# Helix-turn-helix protein (Mycolicibacterium): nanobody substitutions

The target is a helix-turn-helix protein from Mycolicibacterium, and the chain shown may be one domain of it.

Target sequence: MVRVPLSPEQIRAGQRLGALIRTARAGRAPDEIARAAGISPETLRKIEVGRMPSPSFGTVVGLCEALGLPLQQAVEVWRGDGDEQIAI

Starting nanobody sequence: QVQLQESGGGLVQAGGSLRLSCAASEHGFVPLVSGWFRQAPGKEREFVAAINYITDKTYYADSVKGRFTISRDNAKRTQYLQMSSLKPEDTAVYYCAAKISIKGRFTTETIDYWGQGTQVTVSS

Structure prediction before any mutation:
């Protein structure tokens, strides 16, 4: 059995997800959100800064529920194009 | 449902400054792109500024570059438009706008949420 390493794009997707989670949490206690999501505050911190770019689906669902964040928004951000642009 | 509330508009002399605020009414909803449009009487609503909440990249219409600065405070669920060196041509109703999708352009056709508008009047 060979586990395929994360691609650079998958790592960037995880970093975008972390940015979304950090943004959604801002102003609320990390310990409270981590407890509600069923993870440690350390795990939440790693996810938010992109050091754990591929968290389990259960973890992502738990975080979205704890934050009141629509899961579809997390999916879009993770899958989203790094070249999304604002144009006039 | 999310509502956007603008504040900070008013009457100011040319060369003056104002700061507009746009606050979201709900926790948990993250506008992925947020910004401002403006509309002068008899004109179409035009883009002013935007910020991408994932990358923090900022965007400005040419007519306001160097004079306006967009920023955000996530803890307050508020984004700000600092307007400096104001001109009579900046007189308009300013609308806060937000997309909950990062895909696509930031246009009047793609905006998911609009504020009610705040009047900015710049006298000469």
């Amino acid at each position: 059995m060979v586990r395929v390493p994360l691609s650079p794009e998958q790592i960037r997707a995880g970093q975008r997800l972390g940015a979304l989670i950090r943004t959604a949490r801002a102003g609320r206690a990390p310990d409270e959100i981590a407890r509600a999501a069923g993870i440690s505050p350390e795990t939440l911190r790693k996810i938010e800064v992109g050091r754990m770019p591929s968290p389990s689906f259960g973890t992502v669902v738990g975080l979205c529920e704890a934050l009141g964040l629509p899961l579809q928004q997390a999916v879009e951000v993770w899958r989203g194009d790094g070249d999304e642009q604002i144009a006039i | 449902q999310v509502q956007l509330q603008e504040s900070g508009g008013g009457l100011v002399q040319a060369g003056g400054s104002l700061r507009l605020s746009c606050a979201a009414s709900e926790h948990g909803f993250v506008p992925l792109v947020s910004g401002w449009f403006r509309q002068a009487p008899g004109k179409e609503r035009e883009f002013v500024a935007a910020i991408n909440y994932i990358t923090d990249k900022t965007y400005y219409a040419d007519s306001v570059k160097g004079r306006f600065t967009i920023s955000r405070d996530n803890a307050k669920r508020t984004q700000y438009l600092q307007m400096s060196s104001l001109k009579p041509e900046d007189t308009a109703v300013y609308y806060c706008a937000a997309k909950i999708s990062i895909k696509g352009r930031f246009t009047t056709e793609t905006i998911d949420y609009w504020g009610q508008g705040t009047q900015v009047t710049v006298s000469s």

Every complex here is a computed model, and whether a substitution helps or hurts binding is judged from those models, not from measurements. Residues are numbered sequentially along each chain shown.

## I54V and R105S

The first design changes the starting nanobody at two places. Ile54, in CDR2, rests against the target's Arg16 and Leu20. Arg105, in CDR3, lies against the target's Ala87. Valine is a slightly shorter version of isoleucine, while serine removes a long, charged side chain.

Once the I54V and R105S variant is adopted, the binder is predicted to bind the target more loosely. The starting design therefore remains the best design so far. Val54 still meets Arg16 but trades Leu20 for Val77, and Ser105 stays against Ala87. The smaller side chains probably cover less of the surface, though the model does not say which of the two matters more.

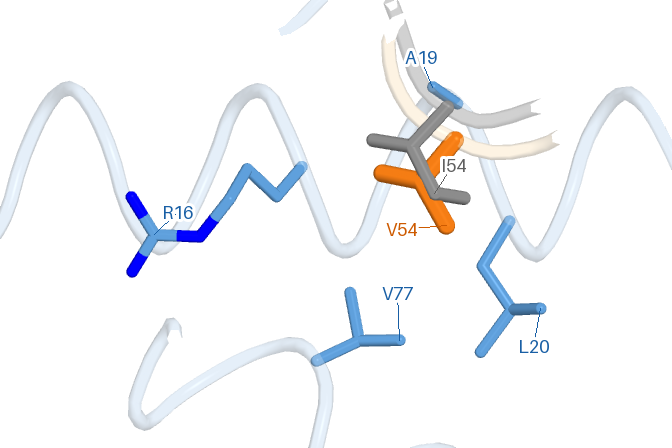
I54V in CDR2, with the target's Arg16, Ala19, Leu20 and Val77; the old side chain is gray, the new one orange and the target blue. Dashes in these pictures mark polar contacts in a single prediction; the text follows the consensus of the predictions, so the two can differ.

## G28E and I54Q

Again from the starting design, Gly28 in CDR1 becomes glutamate and Ile54 becomes glutamine. Gly28 makes only light contact with the target's Arg28, Leu67, Gly68, Leu69 and Pro70. Ile54 has its nonpolar side chain against Arg16 and Leu20.

If we introduce G28E and I54Q, what we can expect to see is much looser binding, and the starting design is kept. Neither new side chain is placed reliably in the model, so its contacts cannot explain the drop. A plausible reason is that polar glutamine is a poor partner for Leu20, but the effect of G28E is not separated from it.

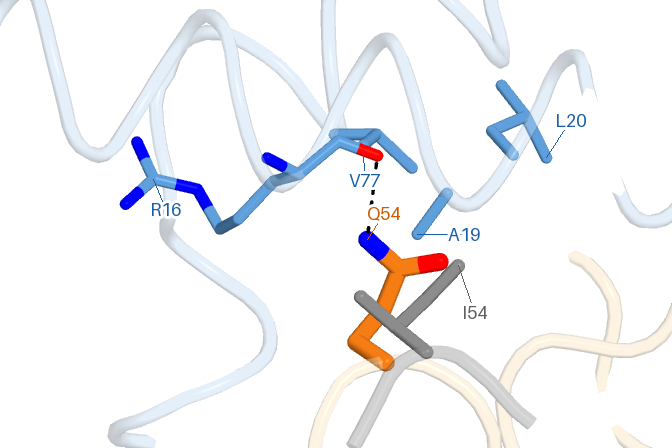
I54Q in CDR2, with the target's Arg16, Ala19, Leu20 and Val77.

## S101N and F106L

Both substitutions fall in CDR3 of the starting design. Ser101 hydrogen-bonds to the target's Glu76, and Phe106 lightly touches Ala87. Asparagine is also polar but larger than serine, and leucine is nonpolar but not aromatic.

Predicted binding after S101N and F106L is worse than that of the best design so far, which is still the starting one. Asn101 has no lasting contact with the target, so the bond to Glu76 is gone. Leu106 makes light contact with Gln85, Ile86 and Ala87. Elsewhere, the binder's Ile102 gains Asp81 and its Leu32 loses Val77. The lost hydrogen bond may contribute to the weaker prediction.

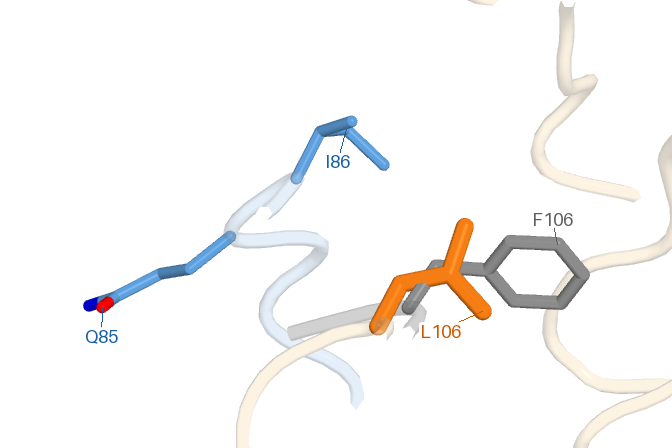
F106L in CDR3, with the target's Gln85 and Ile86.

## L32F and I54M

Leu32, in CDR1 of the starting design, sits against the target's Gln73 and Val77, while Ile54 covers Arg16 and Leu20. This design puts a bulky aromatic ring at 32 and a longer, more flexible side chain at 54.

The L32F and I54M variant is predicted to behave as a compromised binder, so nothing is carried forward. Phe32 leaves Gln73 and Val77 and only brushes Ile86. Met54 keeps Leu20 but not Arg16, and Ser101 loses its hydrogen bond to Glu76. The larger ring at 32 may simply be too big for the space beside Val77.

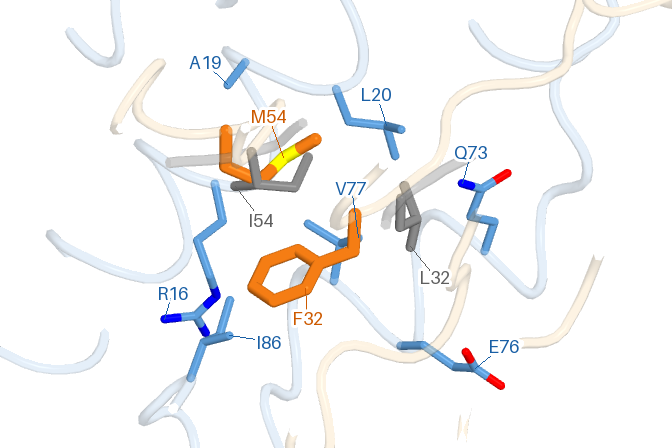
L32F and I54M, with the target's Arg16, Ala19, Leu20, Gln73, Glu76, Val77 and Ile86.

## I54W and I100L

Here Ile54 becomes tryptophan, the largest side chain available, in place of one that touches Arg16 and Leu20. In CDR3, Ile100 becomes leucine. In the starting design, Ile100 hydrogen-bonds to the target's Gln73 through its backbone.

We evaluate I54W and I100L together. This binder is predicted to bind far more weakly than the best design so far, and the starting design stays in place. Trp54 meets Val77 but neither Arg16 nor Leu20. Leu100 loses the backbone bond and lightly touches Pro70, Gln73 and Glu76, while the binder's Lys103 gains Asp81. Tryptophan's bulk may keep it out of the site that isoleucine fills.

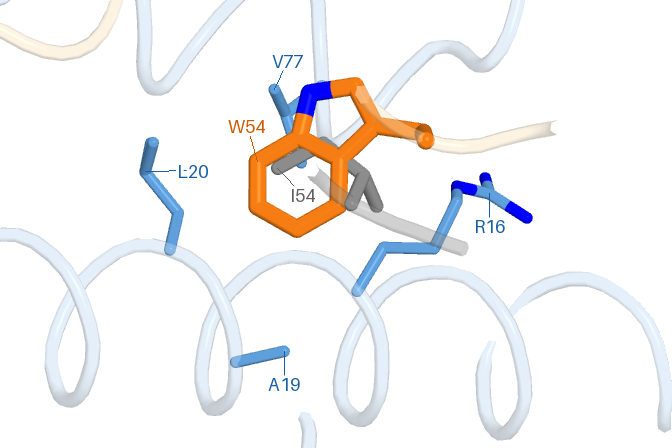
I54W in CDR2, with the target's Arg16, Ala19, Leu20 and Val77.

## I100L and S101I

Two neighbors in CDR3 of the starting design change together. Ile100 supplies the backbone hydrogen bond to Gln73, and Ser101 bonds to Glu76. Leucine keeps position 100 nonpolar, and isoleucine makes 101 nonpolar as well.

Against the target, I100L and S101I make for a worse binder in the predictions, and the starting design is still the one to build on. Leu100 touches Gln73 only lightly, without the backbone bond, and Ile101 has no stable contact. A new contact between the binder's His27 and the target's Arg28 does not appear to compensate. Losing two polar links at once is the likely reason.

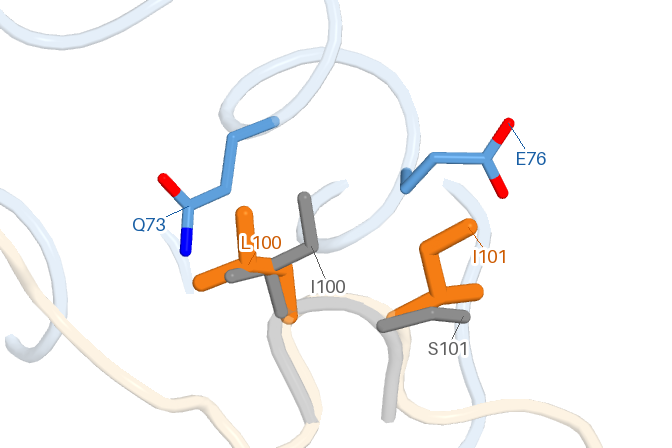
I100L and S101I in CDR3, with the target's Gln73 and Glu76.

## V33I and I100T

Val33, in CDR1 of the starting design, lies against the target's Ile86. Ile100 contributes its backbone bond to Gln73. The substitutions make residue 33 slightly larger and residue 100 smaller and more polar.

Once the V33I and I100T variant is adopted, the binder is predicted to bind the target more tightly, and it becomes the best design so far. Ile33 now sits against Glu84, and Thr100 keeps the backbone bond to Gln73. Other binder residues gain contacts too: Asn52 hydrogen-bonds to Glu84, Ile54 reaches Ala19 and Arg72 hydrogen-bonds to Thr23. The added polar links may help, but the two substitutions cannot be credited separately.

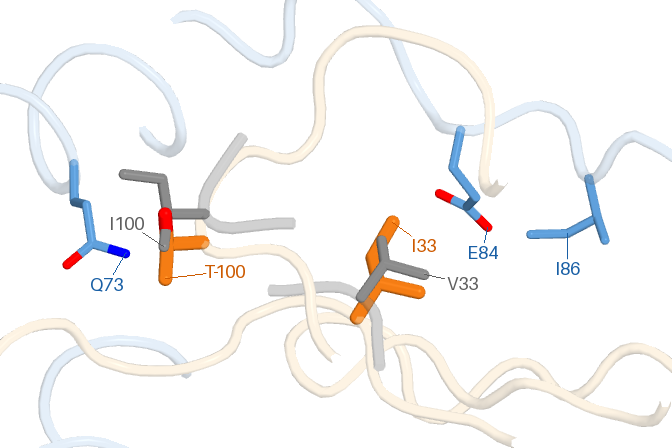
V33I and I100T, with the target's Gln73, Glu84 and Ile86.

## G28T and T100R

Starting now from the design with Ile33 and Thr100, Gly28 becomes threonine and Thr100 becomes arginine. Gly28 has a light contact with the target's Gly68, and Thr100 bonds to Gln73 through its backbone.

If we introduce G28T and T100R, what we can expect to see is looser binding, so both are dropped. Thr28 has no lasting contact with the target. Arg100 retains the backbone bond and adds contact with Pro70. On contacts alone, position 100 looks no poorer than before, so the weaker prediction is not well explained.

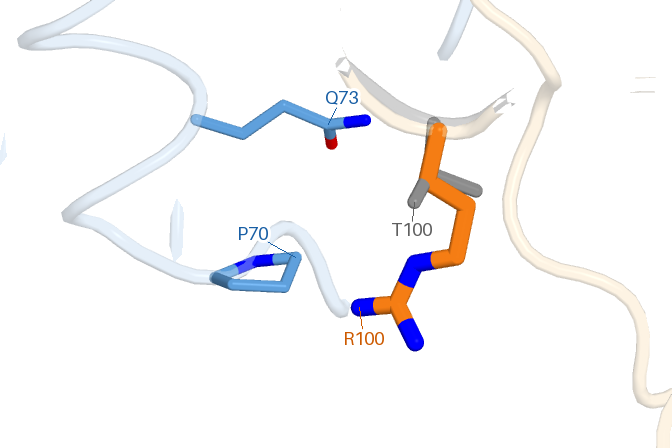
T100R in CDR3, with the target's Pro70 and Gln73.

## F29L

This design makes a single substitution in CDR1 of the best design so far. Phe29 places its aromatic ring against the target's Pro70, and leucine offers a smaller, nonaromatic side chain.

Predicted binding after F29L is better than that of the best design so far, and Leu29 is carried forward. It keeps Pro70 and adds Gln73. In exchange, Arg72 loses its hydrogen bond to Thr23, and Asn74 its contact with the same residue. Because F29L is made alone, the gain belongs to it. The smaller side chain probably suits this spot better.

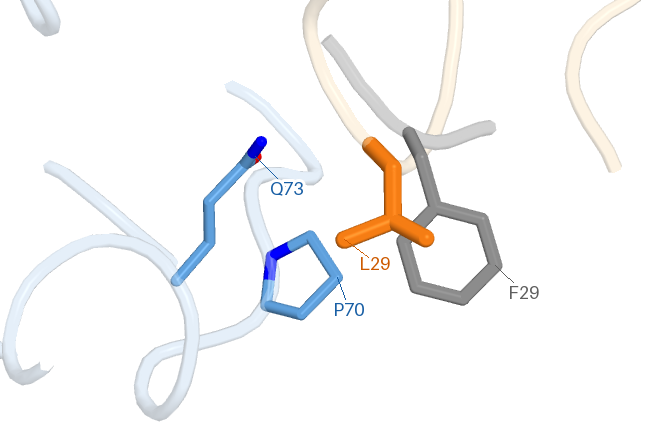
F29L in CDR1, with the target's Pro70 and Gln73.

## A50K

Ala50, in CDR2, has no steady contact with the target in the best design so far. Lysine adds length and a positive charge.

The A50K variant is predicted to behave as a binder equivalent to the best design so far, which is left unchanged. Lys50 hydrogen-bonds to the backbone of the target's Gln85 and lies along Ile86, while the binder's Tyr53 loses Thr23. New contacts at 50 and the loss at 53 may roughly cancel.

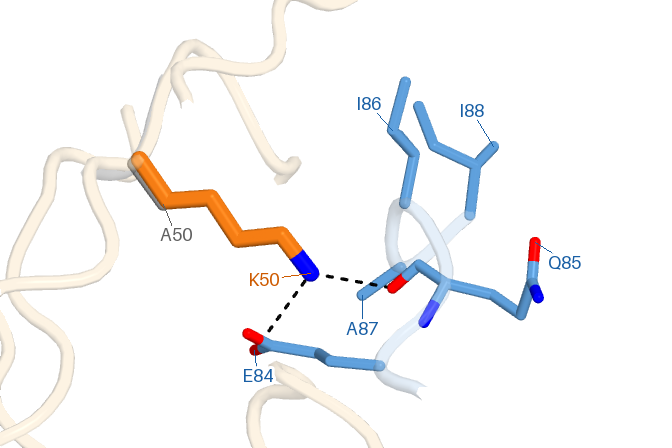
A50K in CDR2, with the target's Glu84, Gln85, Ile86, Ala87 and Ile88.

## L32R and A50Y

Leu32 sits against the target's Val77, and Ala50 is still without a steady contact. This design places a positive charge at 32 and a large aromatic side chain at 50.

We evaluate L32R and A50Y together. This binder is predicted to bind more weakly than the best design so far, and neither is kept. Arg32 remains beside Val77. Tyr50 hydrogen-bonds to the backbone of Ile86 and covers Ile86 and Ile88. Arg72 regains its bond to Thr23 and moves out of range of the like-charged Arg22, but Thr100 loses its backbone bond to Gln73. A charged side chain next to nonpolar Val77 is one likely cost.

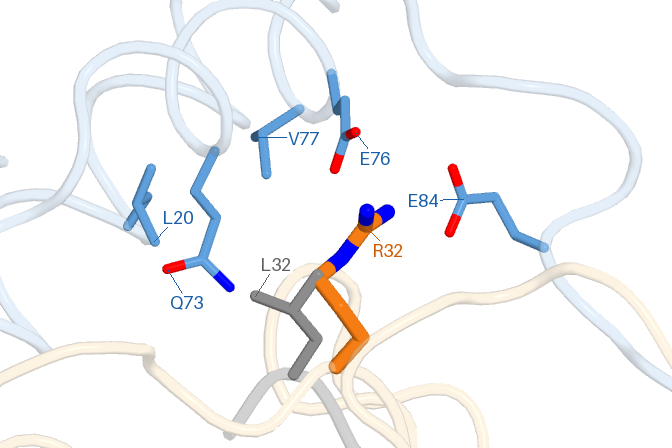
L32R in CDR1, with the target's Leu20, Gln73, Glu76, Val77 and Glu84.

## V30H

Val30, in CDR1, touches the target's Leu20, Thr23 and Ala24, and its backbone hydrogen-bonds to Gln73. Histidine is larger and polar.

Against the target, V30H makes for an essentially unchanged binder in the predictions, so Val30 stays. His30 keeps the backbone bond and Ala24, gives up Leu20 and Thr23, and meets Gly68 and Leu69. Its side chain also hydrogen-bonds to the backbone of Gly68. Nearby, Leu29 loses Pro70 and Gln73. The new polar contact probably offsets the lost nonpolar ones.

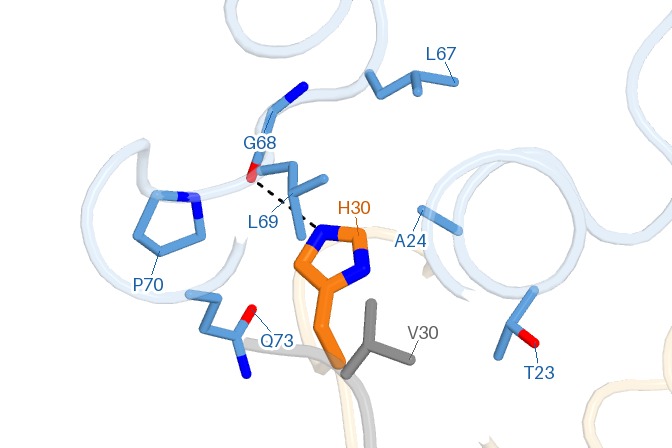
V30H in CDR1, with the target's Thr23, Ala24, Leu67, Gly68, Leu69, Pro70 and Gln73.

## G28P and S101I

Gly28 lightly touches the target's Gly68, Leu69 and Pro70, and Ser101 hydrogen-bonds to Glu76. Proline adds a nonpolar ring at 28, while isoleucine removes the polar group at 101.

Once the G28P and S101I variant is adopted, the binder is predicted to bind the target about as before, and the best design so far stands. Pro28 rests on Pro70, and the binder's Glu26 forms a salt bridge with the target's Arg28. Ile101 only skims Glu76, and Leu29 loses Gln73. The gains around 28 may make up for the missing bond at 101.

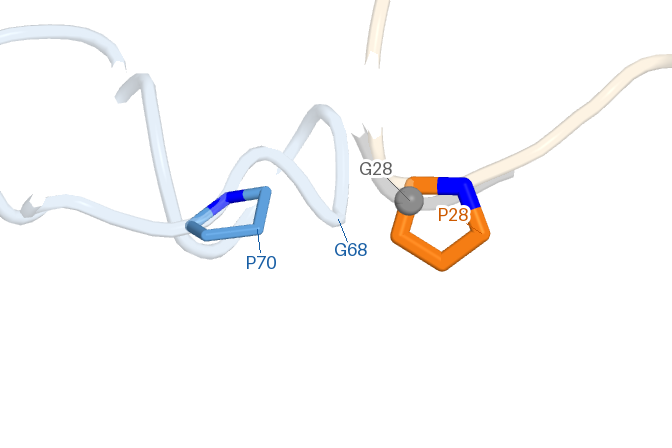
G28P in CDR1, with the target's Gly68 and Pro70.

## P31I and L32I

Two adjacent CDR1 residues both become isoleucine. Pro31 has a slight contact with the target's Thr23, and Leu32 lies against Val77.

If we introduce P31I and L32I, what we can expect to see is tighter binding, and both join the best design so far. Ile31 still touches Thr23 lightly. Ile32 has light contacts with Leu20, Gln73 and Val77, and Ile54 gains Val77. Leu29 loses Pro70, however. These modest shifts do not fully account for the improvement, and the model does not divide it between the two.

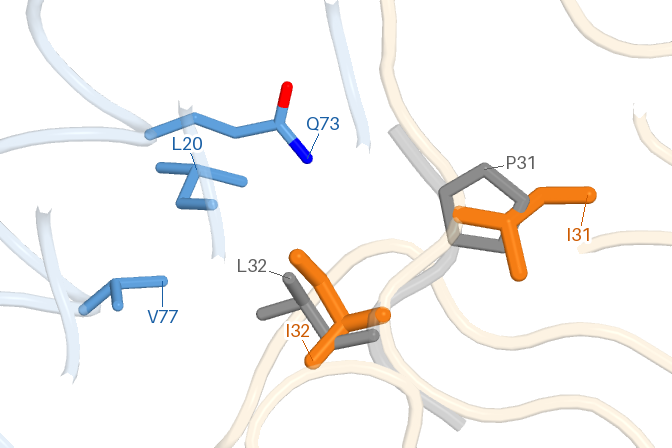
P31I and L32I in CDR1, with the target's Leu20, Gln73 and Val77.

## N52K and Y53S

In CDR2, Asn52 lightly touches the target's Glu84, and Tyr53 sets its aromatic ring against Thr23. Lysine brings a charge opposite to that of Glu84, and serine is much smaller than tyrosine.

Predicted binding after N52K and Y53S is far worse than that of the best design so far, which is retained. Lys52 does form a salt bridge with Glu84, but Ser53 barely reaches Thr23. Ile54 also loses Arg16, and Arg77 its hydrogen bond to the backbone of Ala24. Loss of the large tyrosine is a plausible cause, though it is not tested alone.

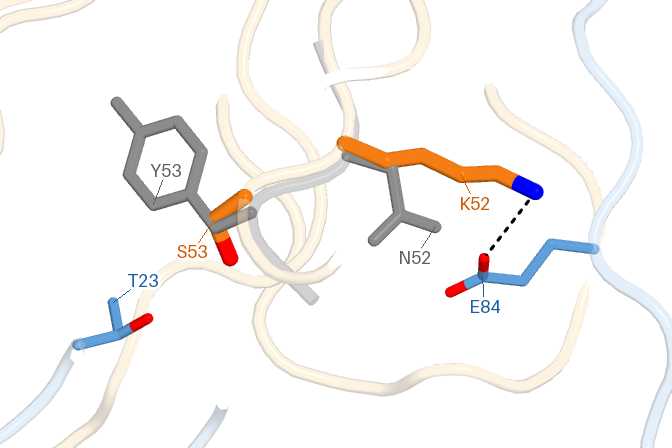
N52K and Y53S in CDR2, with the target's Thr23 and Glu84.

## L29S and G104K

Leu29 now has light contact with the target's Pro70 and Gln73, and Gly104, in CDR3, is just within reach of Glu84 and Gln85. Serine is small and polar, and lysine is long and positively charged.

The L29S and G104K variant is predicted to behave as a binder equivalent to the best design so far, so neither is taken up. Ser29 keeps the same light contacts, while Lys104 has no lasting one. Val30 loses Leu20, and Ile102 gains Gly80. With contacts at 29 this slight, the change in polarity there probably matters little.

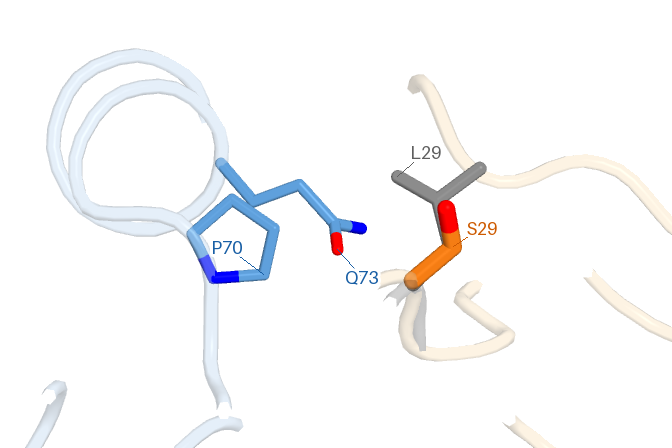
L29S in CDR1, with the target's Pro70 and Gln73.

## V30P and F106K

Val30 covers the target's Leu20, Thr23, Ala24 and Leu69 and makes its backbone bond to Gln73. Phe106 lies against Ile86. Proline changes the shape at 30, and lysine replaces an aromatic ring with a charged chain.

We evaluate V30P and F106K together. This binder is predicted to bind more weakly than the best design so far, and both are rejected. Pro30 keeps Ala24, Leu69 and the backbone bond but loses Leu20 and Thr23. Lys106 still touches Ile86, and Arg77 loses its bond to the backbone of Ala24. Reduced nonpolar contact at 30 is a likely factor, with F106K possibly adding to it.

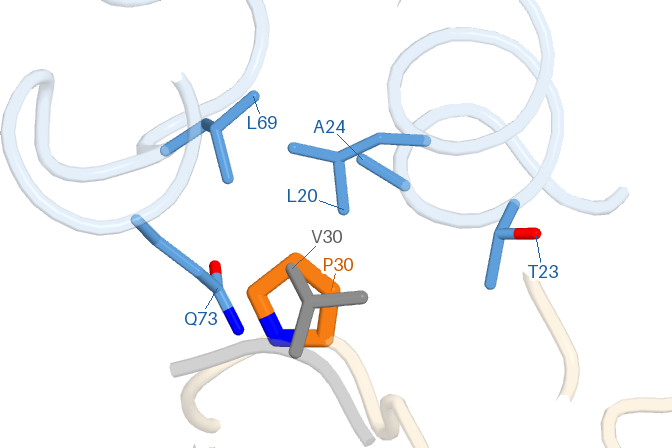
V30P in CDR1, with the target's Leu20, Thr23, Ala24, Leu69 and Gln73.

## The best design overall

The best design overall carries F29L, P31I, L32I, V33I and I100T, and it is predicted to bind far better than the starting nanobody.

Final nanobody sequence: QVQLQESGGGLVQAGGSLRLSCAASEHGLVIIISGWFRQAPGKEREFVAAINYITDKTYYADSVKGRFTISRDNAKRTQYLQMSSLKPEDTAVYYCAAKTSIKGRFTTETIDYWGQGTQVTVSS

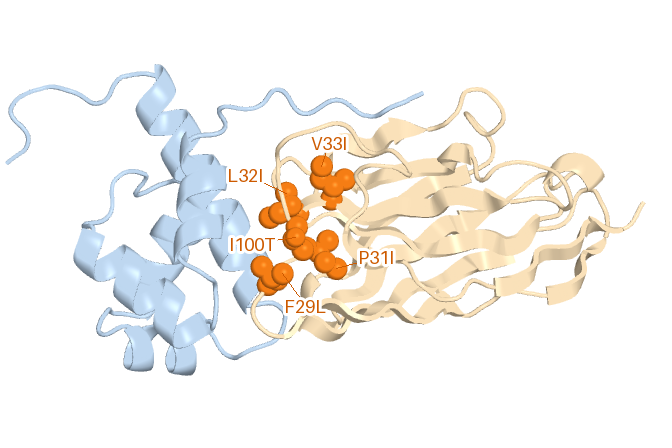
The whole complex, with the target pale blue, the binder pale orange and the side chains changed by F29L, P31I, L32I, V33I and I100T as orange spheres.

## What this target wants from a binder

The predictions favor a mostly nonpolar surface in CDR1 and CDR2, framed by a few polar links from CDR3. Position 54 is the clearest case. Isoleucine there meets the target's Arg16, Ala19, Leu20 and Val77, and valine, methionine, glutamine and tryptophan all come out worse, the last two by a wide margin. Each of them is tested beside another substitution, so the pattern is strong but not proof.

At position 32, beside Val77, the predictions favor a medium-sized aliphatic side chain. Isoleucine appears in an improved design, phenylalanine and arginine in weaker ones. At 33, isoleucine is a good choice against Ile86, though it arrives together with I100T. Position 29 prefers leucine to phenylalanine, the one gain here that belongs to a single substitution, and it may tolerate serine. Position 30 accepts valine or histidine, while proline is doubtful.

In CDR3, it pays to keep the backbone bond from position 100 to Gln73. Threonine keeps it in an improved design, and leucine loses it in two weaker ones. Arginine keeps it too and still comes out worse, so the bond alone is not enough. Serine at 101 can bond to Glu76, but its loss is tolerated in one design. Phenylalanine at 106 is the safer choice, since leucine and lysine both appear in weaker designs.

Tyrosine at 53, against Thr23, is best left alone. A salt bridge to Glu84 from position 52 does not rescue the design that loses it. More generally, new contacts do not guarantee a better prediction: both lysine and tyrosine at position 50 gain them without improving the design. The main things to avoid are polar or oversized side chains at 54, and charge or aromatic bulk at 32.